A binder for this K Homology (KH) domain-containing protein must recognise a surface with little exposed hydrocarbon. The site runs across helices, strand residues and glycine-containing loops, mixing acidic and basic side chains with amides and bare backbone. Any polar group that an antibody covers here gives up water and needs something in return.

Target sequence: MILTLLCFFSFVSAGLDASAQTTSHELTIPNDLIGCIIGRQGAKINEIRQMSGAQIKIANPVEGSTDRQVTITGSAASISLAQYLINVRLSSETGGMGSS

Starting antibody Fv: VH: EVQLQESGPSLVKPSQTLSLTCSVTGDIEEYDYWSWIRKFPGNKLEYMGYIVVSGVTYYHPSLKSRISITRDTSKNQYYLQLNSVTTEDTATYYCASDLLSVWGAGTTVTVSS VL: DIVLTQSPATLSVTPGDSVSLSCRASQSVDSRLHWYQQKSHESPRLLIKYASTLESGIPSRFSGSGSGTDFTLSINSVETEDFGMYFCQQSKEAPKTFGGGTKLEIK

Co-folded model of the target and the binder:
């Protein structure tokens, strides 16, 4: 009885995750541009989170690195929209998707 | 917009510690990295290192044994400490934001006996 | 460390001339090369970021080009306010490094 319920709960949780088809996508953003993605008081990154529905994590700085890792998690649609909105910000600063 | 202002002594004796303060006002939260740069007589620029708001630091390898960059987030101040100075440390010292897009006015420090 | 070599060291011109300043990197910096102007008694001012992107507020007579190891800052029709020092700076690898500078002076 209890074992069957635990198995069912586990399958339901796994099925829901698989049904949502959440994945992660990593971006590498130059350290000197990360501020324009975050915006004043986080306003820009929060806008991107809200518009896309994606979870966006900006990794802690790594000593000696010139880049910052950004992880976008969500559905394929959410990831694509978040990446597009980030790329729009980067394009305005670099004249395109640039070298980094 | 942000404004940066360096402050500290203009004259330091050899073997002493040079201590400078960068005071930041304005929209500080738009910037994550805060850098120190110096310009030697003869117009040579040297990037000294940075501190991130989180406290992570980076130092130029040639200075690593005697440099310290720290911060006080409650005062929006960033500090440079350079130990055991010689006359070769005579320079104008600047603080700057992220891409070095906003610079302070600079403070000239002479190391002389 | 990535060495940036600027040439010429000094460039003497008459207002109205068009000029080009060179910056060469000892290894590829992709497009992570930036240009600064410093006039006497002033702080450096960012002109061009990422090789070719004009910083907000900078006159359109300034432009940048190049990628990899060879970069050029161009000034179309030099004005009297343009005289001073010009520095390139790379942000591809730590430590960030500057070029030795080009002095733009009146002929």
């Amino acid at each position: 009885m209890i074992l069957t319920l635990l198995c069912f709960f586990s399958f339901v949780s796994a099925g829901l995750d698989a049904s949502a088809q959440t994945t992660s996508h990593e971006l590498t953003i130059p350290n000197d541009l990360i501020g324009c993605i975050i915006g004043r008081q986080g306003a820009k990154i929060n806008e991107i989170r809200q518009m896309s529905g994606a979870q966006i994590k900006i990794a802690n700085p790594v000593e000696g690195s010139t880049d910052r890792q950004v992880t976008i998690t969500g559905s394929a649609a959410s990831i694509s929209l978040a990446q597009y909105l980030i790329n729009v910000r980067l394009s305005s600063e670099t004249g395109g998707m640039g070298s980094s | 917009e942000v404004q940066l202002q360096e402050s500290g002594p203009s004259l330091v004796k050899p073997s002493q510690t040079l201590s400078l303060t960068c005071s930041v006002t304005g929209d500080i939260e738009e910037y994550d990295y805060w850098s120190w740069i110096r310009k030697f007589p003869g117009n040579k620029l040297e990037y000294m290192g940075y501190i991130v708001v989180s406290g992570v630091t980076y130092y130029h390898p040639s200075l690593k044994s005697r440099i310290s960059i720290t911060r006080d987030t409650s005062k929006n101040q960033y500090y440079l400490q350079l130990n055991s100075v010689t006359t070769e440390d005579t320079a104008t010292y600047y603080c700057a934001s992220d891409l070095l897009s906003v610079w302070g006015a600079g403070t000239t420090v002479t190391v002389s006996s | 460390d990535i060495v940036l070599t600027q040439s010429p060291a000094t460039l003497s011109v008459t207002p109205g001339d068009s000029v080009s300043l060179s910056c060469r990197a000892s290894q590829s910096v992709d497009s992570r090369l930036h240009w600064y102007q410093q006039k006497s008694h002033e702080s450096p001012r960012l002109l061009i970021k990422y090789a070719s992107t004009l910083e907000s507020g900078i006159p359109s007579r300034f432009s940048g080009s190049g990628s990899g190891t060879d970069f050029t800052l161009s000034i179309n029709s030099v004005e009297t306010e343009d005289f001073g020092m010009y520095f390139c700076q790379q942000s591809k690898e730590a430590p960030k490094t500057f070029g030795g500078g080009t002095k733009l002076e009146i002929k």

The prefixes H: and L: mark heavy- and light-chain residues, numbered sequentially along each chain; unprefixed residues belong to the target. All structures and binding effects described here are computed, and none has been measured. Each design is built on, and compared with, the incumbent, the best design so far.

## Design 1: two CDR-H2 positions

H:Y50S + H:S54M edits a tyrosine that grazes Val62, Gly64 and Ser65 and a serine at the fringe of Pro61. Predicted affinity is far lower, and the starting design remains the incumbent. The complex cannot be modelled reliably, so contacts offer no explanation and neither edit can be singled out.

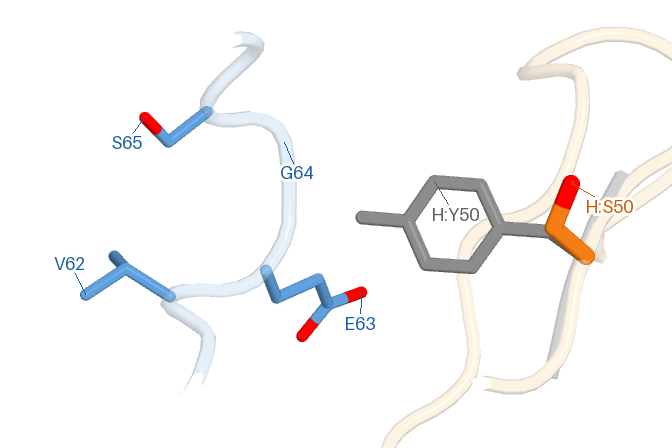
H:Y50S, laid onto the earlier design's pose near Val62 to Ser65, with the old side chain gray, the new one orange and target residues blue. Only one of the repeated predictions is pictured each time, with dashes for its possible hydrogen bonds; the text follows the consensus of the predictions, so the two can differ.

## Design 2: neighbours in CDR-H1

In H:D32E + H:Y33L, the original aspartate forms a salt bridge with Arg68, while the tyrosine lies against Asn31 and hydrogen-bonds to it. Computed binding goes down, and both edits are dropped. The new pose is uncertain. A longer acid may fit Arg68 poorly, or leucine may be a poor substitute for a flat ring.

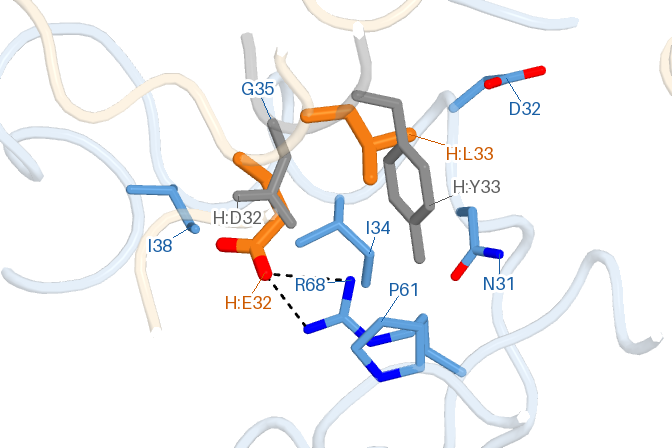
H:D32E + H:Y33L, with target residues including Asn31, Asp32 and Arg68.

## Design 3: CDR-H3 and CDR-L2

H:L99S + L:T53V replaces a leucine resting on Asp32 and a threonine that touches Thr94 and hydrogen-bonds to the backbone of Thr94 and Gly95. The modelled interaction gets stronger, making this the incumbent. H:Ser99 only brushes Asp32, and L:Val53 keeps the Thr94 contact without the hydrogen bonds. Withdrawing hydrocarbon from a carboxylate may leave it better solvated, although the gain could come from either edit.

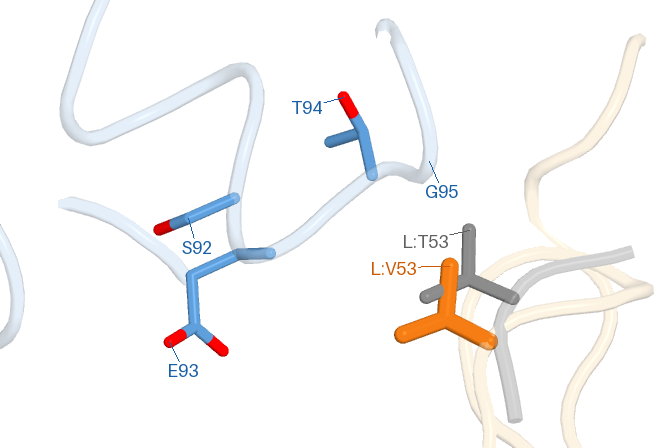
L:T53V beside Ser92, Glu93, Thr94 and Gly95.

## Design 4: positions around Asn31 and Pro61

H:Y33F + H:V52Y alters a tyrosine now lying against Asn31 and Asp32 and a valine touching Pro61. Predicted affinity is higher, and both edits are carried forward. H:Phe33 preserves the ring's contacts, while H:Tyr52 meets Pro61 and hydrogen-bonds to Asn31, as H:Tyr50 now does too. Tyrosine plausibly suits position 52 because its ring can cover proline while its hydroxyl reaches an amide, but the edits are not tested separately.

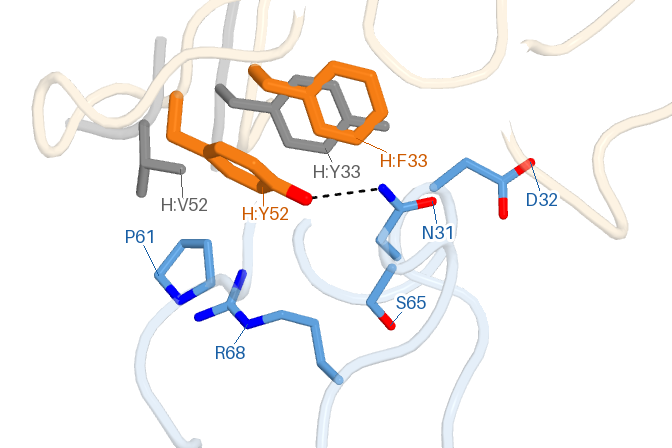
H:V52Y + H:Y33F, with Asn31, Asp32, Pro61, Ser65 and Arg68.

## Design 5: a serine and an aspartate

H:S54M + H:D98N changes the serine near Pro61 and an aspartate that skims Asp32 and Gly35. Computed binding goes down sharply, so design 4 stands. H:Met54 finds no lasting partner, H:Asn98 only grazes Asn31 and Asp32, and both tyrosine hydrogen bonds to Asn31 disappear. The damage may therefore be indirect, through displaced neighbours.

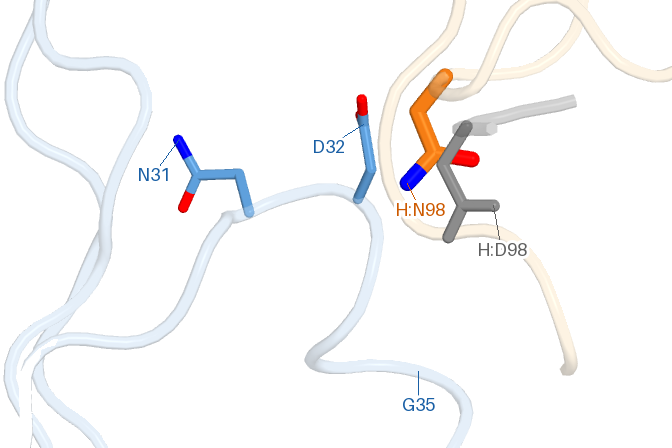
H:D98N near Asn31, Asp32 and Gly35.

## Design 6: heavy positions 28 and 54

H:I28T + H:S54M pairs the same serine edit with replacement of an isoleucine that has no persistent target contact. The modelled interaction is much weaker, and the pair is discarded. Neither new side chain engages the target steadily, yet the same tyrosine bonds vanish and H:Phe33 again moves from Asp32 towards Pro61. This recurrence casts suspicion on the shared methionine.

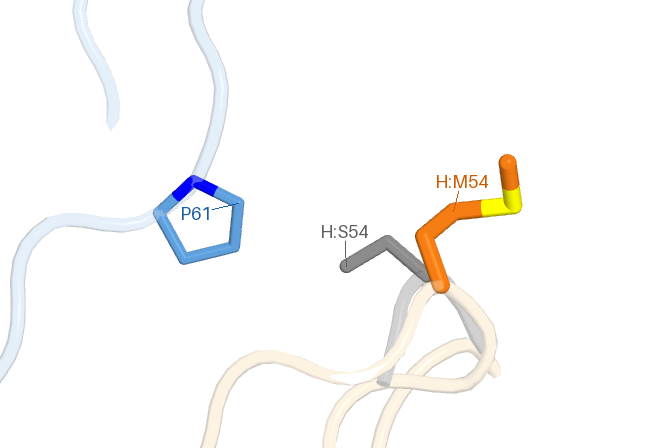
H:S54M beside Pro61.

## Design 7: edits that conserve charge

H:E30D + L:K96R concerns a glutamate against Gly39 and Arg40 and a lysine that touches Thr66 and hydrogen-bonds to Asn31. Predicted affinity is about the same, and the incumbent stays. H:Asp30 bonds to the Arg40 backbone and L:Arg96 to Asn31, while H:Tyr50 loses its bond to Asn31. The exchanges appear roughly even.

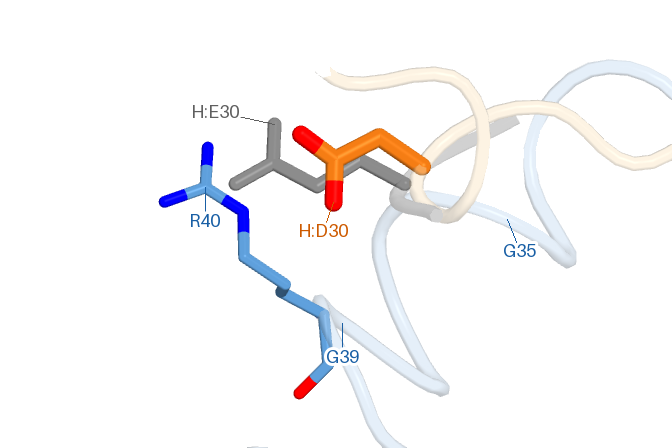
H:E30D with Gly35, Gly39 and Arg40.

## Design 8: the acid beside Gln41

H:E29D shortens a glutamate that lies along Arg40 and Gln41 and hydrogen-bonds to the Gln41 backbone. Computed binding goes up, and this design becomes the incumbent. H:Asp29 still touches both residues but lacks the hydrogen bond, so the contacts do not explain the gain. Perhaps a less flexible acid holds its charge near Arg40 at lower entropic cost.

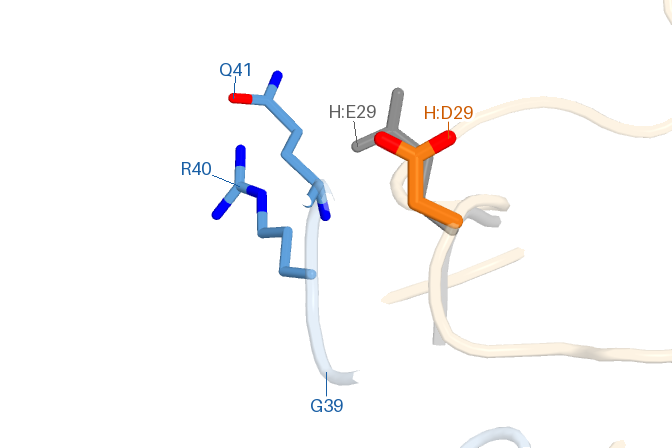
H:E29D with Gly39, Arg40 and Gln41.

## Design 9: two heavy-chain acids

H:E30D + H:D98N revisits the glutamate against Gly39 and Arg40 and the aspartate near Asp32 and Gly35. Predicted affinity is much lower, leaving design 8 in place. H:Asp30 touches Gly39 and bonds to the Arg40 backbone, but H:Asn98 makes only slight contact, and H:Phe33 leaves Asp32. Since H:E30D was tolerated in design 7, H:D98N is the likelier cause.

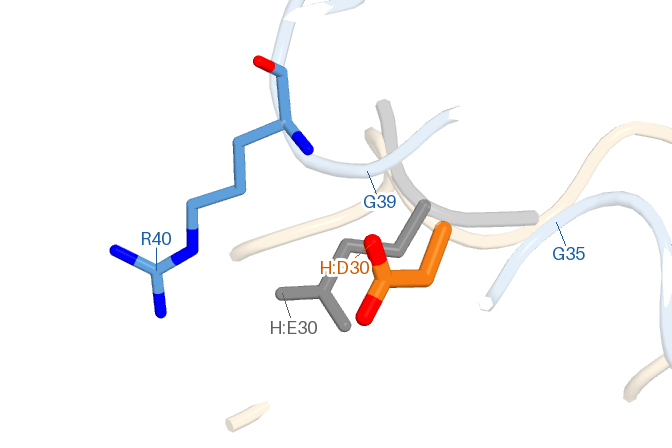
H:E30D beside Gly35, Gly39 and Arg40.

## Design 10: an amide at heavy position 50

H:Y50N + H:S54M replaces a tyrosine hydrogen-bonded to Asn31, along with the serine bordering Pro61. The modelled interaction gets far weaker, and neither edit is kept. Neither replacement holds a steady contact, and L:Lys96 also loses its bond to Asn31. Asparagine may be too short here, although the methionine confounds that reading.

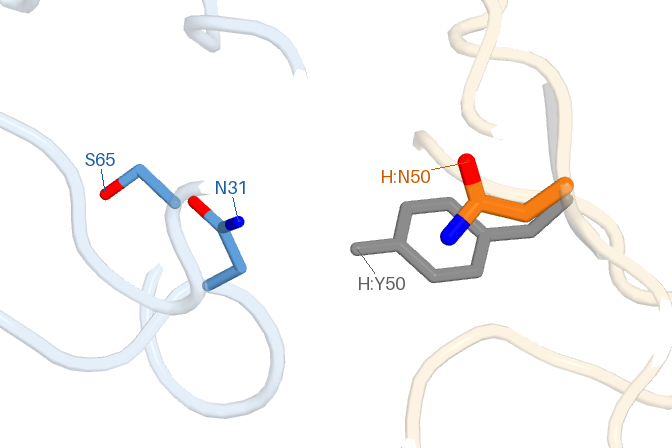
H:Y50N near Asn31 and Ser65.

## Design 11: the two CDR3 loops

H:D98N + L:K96R edits the aspartate skimming Asp32 and Gly35 and the lysine that meets Asn31 and Thr66. Computed binding goes down, so the incumbent is retained. H:Asn98 now bonds to the Asp32 backbone and L:Arg96 forms a salt bridge with Asp32, but contacts with Asn31, Ile34 and Glu93 are lost. The new bonds apparently cannot make up for removing H:Asp98, which may help organise the antibody's own loops.

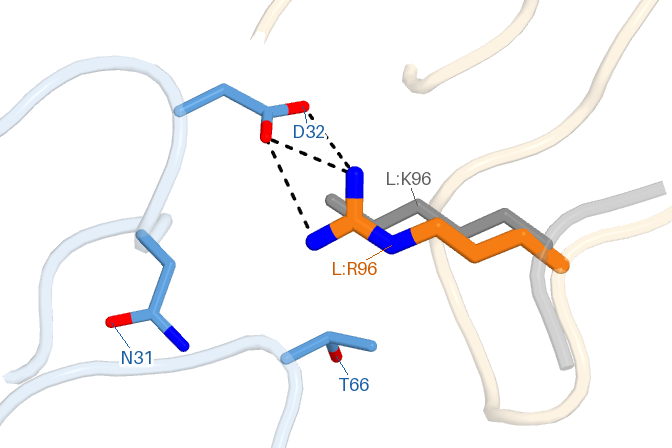
L:K96R with Asn31, Asp32 and Thr66.

## Design 12: an indole at heavy position 50

H:Y50W exchanges the tyrosine bonded to Asn31 for tryptophan. Predicted affinity is far lower, and the edit is rejected. No dependable pose emerges, but the larger ring may not fit. With the serine and asparagine designs, this suggests a position that needs something close to tyrosine's shape.

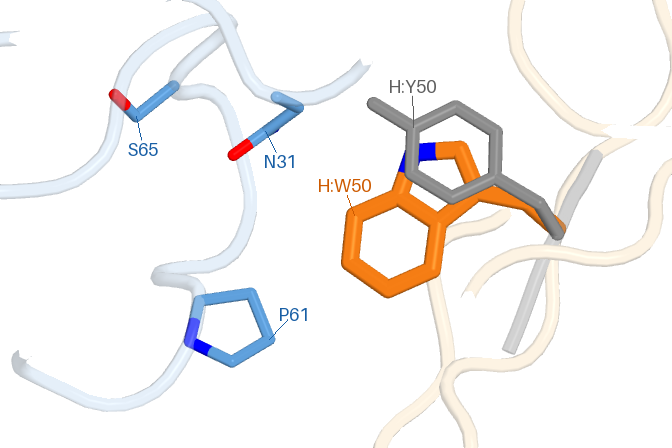
H:Y50W among Asn31, Pro61 and Ser65.

## Design 13: side chains flanking Pro61

H:S54M + H:V56I enlarges the serine at the edge of Pro61 and a valine resting against it. The modelled interaction becomes much weaker, and design 8 holds. H:Ile56 shifts to Asn60, H:Met54 again has no stable partner, and H:Asp29 and H:Glu30 lose contacts along Gly39 to Gln41. Extra bulk in CDR-H2 may tilt the whole antibody.

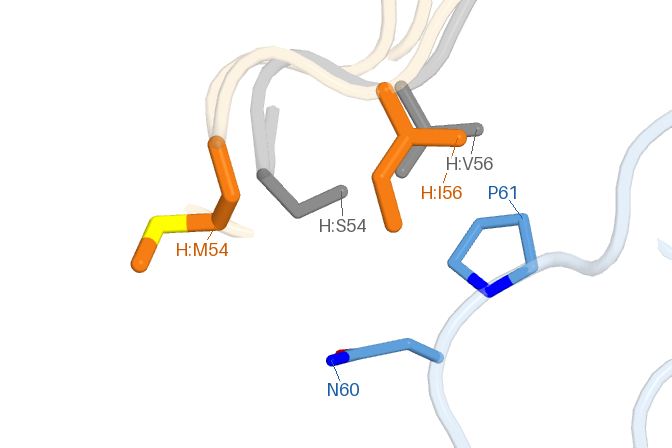
H:V56I + H:S54M beside Asn60 and Pro61.

## Design 14: a ring in CDR-H3

H:D98F puts phenylalanine in place of the aspartate that lightly contacts Asp32 and Gly35. Computed binding goes down steeply, and the edit is set aside. The pose is too uncertain to interpret. Because designs with the similarly sized asparagine also fare poorly, the lost carboxylate may matter as well as the added bulk.

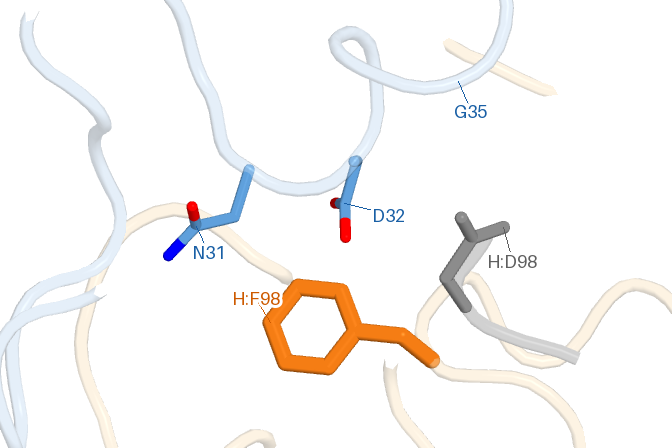
H:D98F near Asn31, Asp32 and Gly35.

## Design 15: the base in CDR-L3

L:K96R alone replaces the lysine that bonds to Asn31 and touches Thr66. Predicted affinity is essentially unchanged, so the incumbent remains. L:Arg96 keeps the Asn31 bond, while that of H:Tyr50 lapses. Either base seems acceptable, which points to H:D98N as the liability in design 11 and suggests that H:Tyr50 offers more than its hydrogen bond.

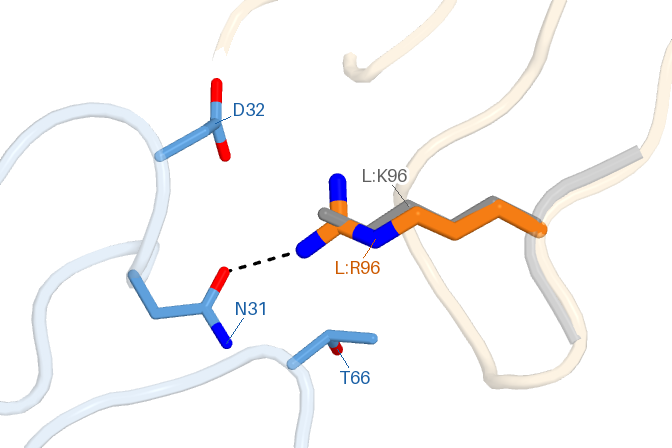
L:K96R beside Asn31, Asp32 and Thr66.

## What the target asks of a binder

Design 8 is the best overall, carrying H:E29D + H:Y33F + H:V52Y + H:L99S + L:T53V. Its interface is confidently modelled, and its predicted affinity is far higher than that of the starting design.

Final sequence: VH: EVQLQESGPSLVKPSQTLSLTCSVTGDIDEYDFWSWIRKFPGNKLEYMGYIYVSGVTYYHPSLKSRISITRDTSKNQYYLQLNSVTTEDTATYYCASDSLSVWGAGTTVTVSS VL: DIVLTQSPATLSVTPGDSVSLSCRASQSVDSRLHWYQQKSHESPRLLIKYASVLESGIPSRFSGSGSGTDFTLSINSVETEDFGMYFCQQSKEAPKTFGGGTKLEIK

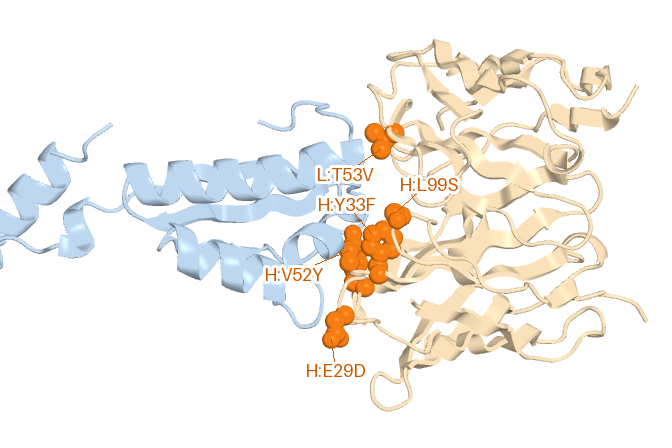
The final complex, with the target pale blue, the binder pale orange and side chains that differ from the start as orange spheres.

The predictions favor a ring of aromatic and polar groups around Asn31, Asp32 and Pro61: phenylalanine at H:33, tyrosine at H:50 and H:52, and lysine or arginine at L:96. H:Val56 and H:Tyr58 cover Pro61 and Gly64. On the light chain, L:Tyr50 bonds to Asp32 and L:Val53 rests on Glu93 and Thr94; the valine's benefit cannot be separated from that of the small, polar H:Ser99.

Complementary charges surround this centre. CDR-H1 presents acids, with H:Asp27 pairing with Arg40, H:Asp32 with Arg68, and aspartate preferred to glutamate at H:29. H:Lys64, L:Arg32 and L:Lys49 meet Glu63, Asp67 and Glu93 respectively, although these pairs are untested by edits.

The predictions argue against replacing H:Tyr50 or H:Asp98, against H:D32E + H:Y33L, and against methionine at H:54, which is never tested alone but accompanies a large loss every time. Residues with little direct contact can evidently matter, and an added hydrogen bond or salt bridge does not guarantee higher predicted affinity.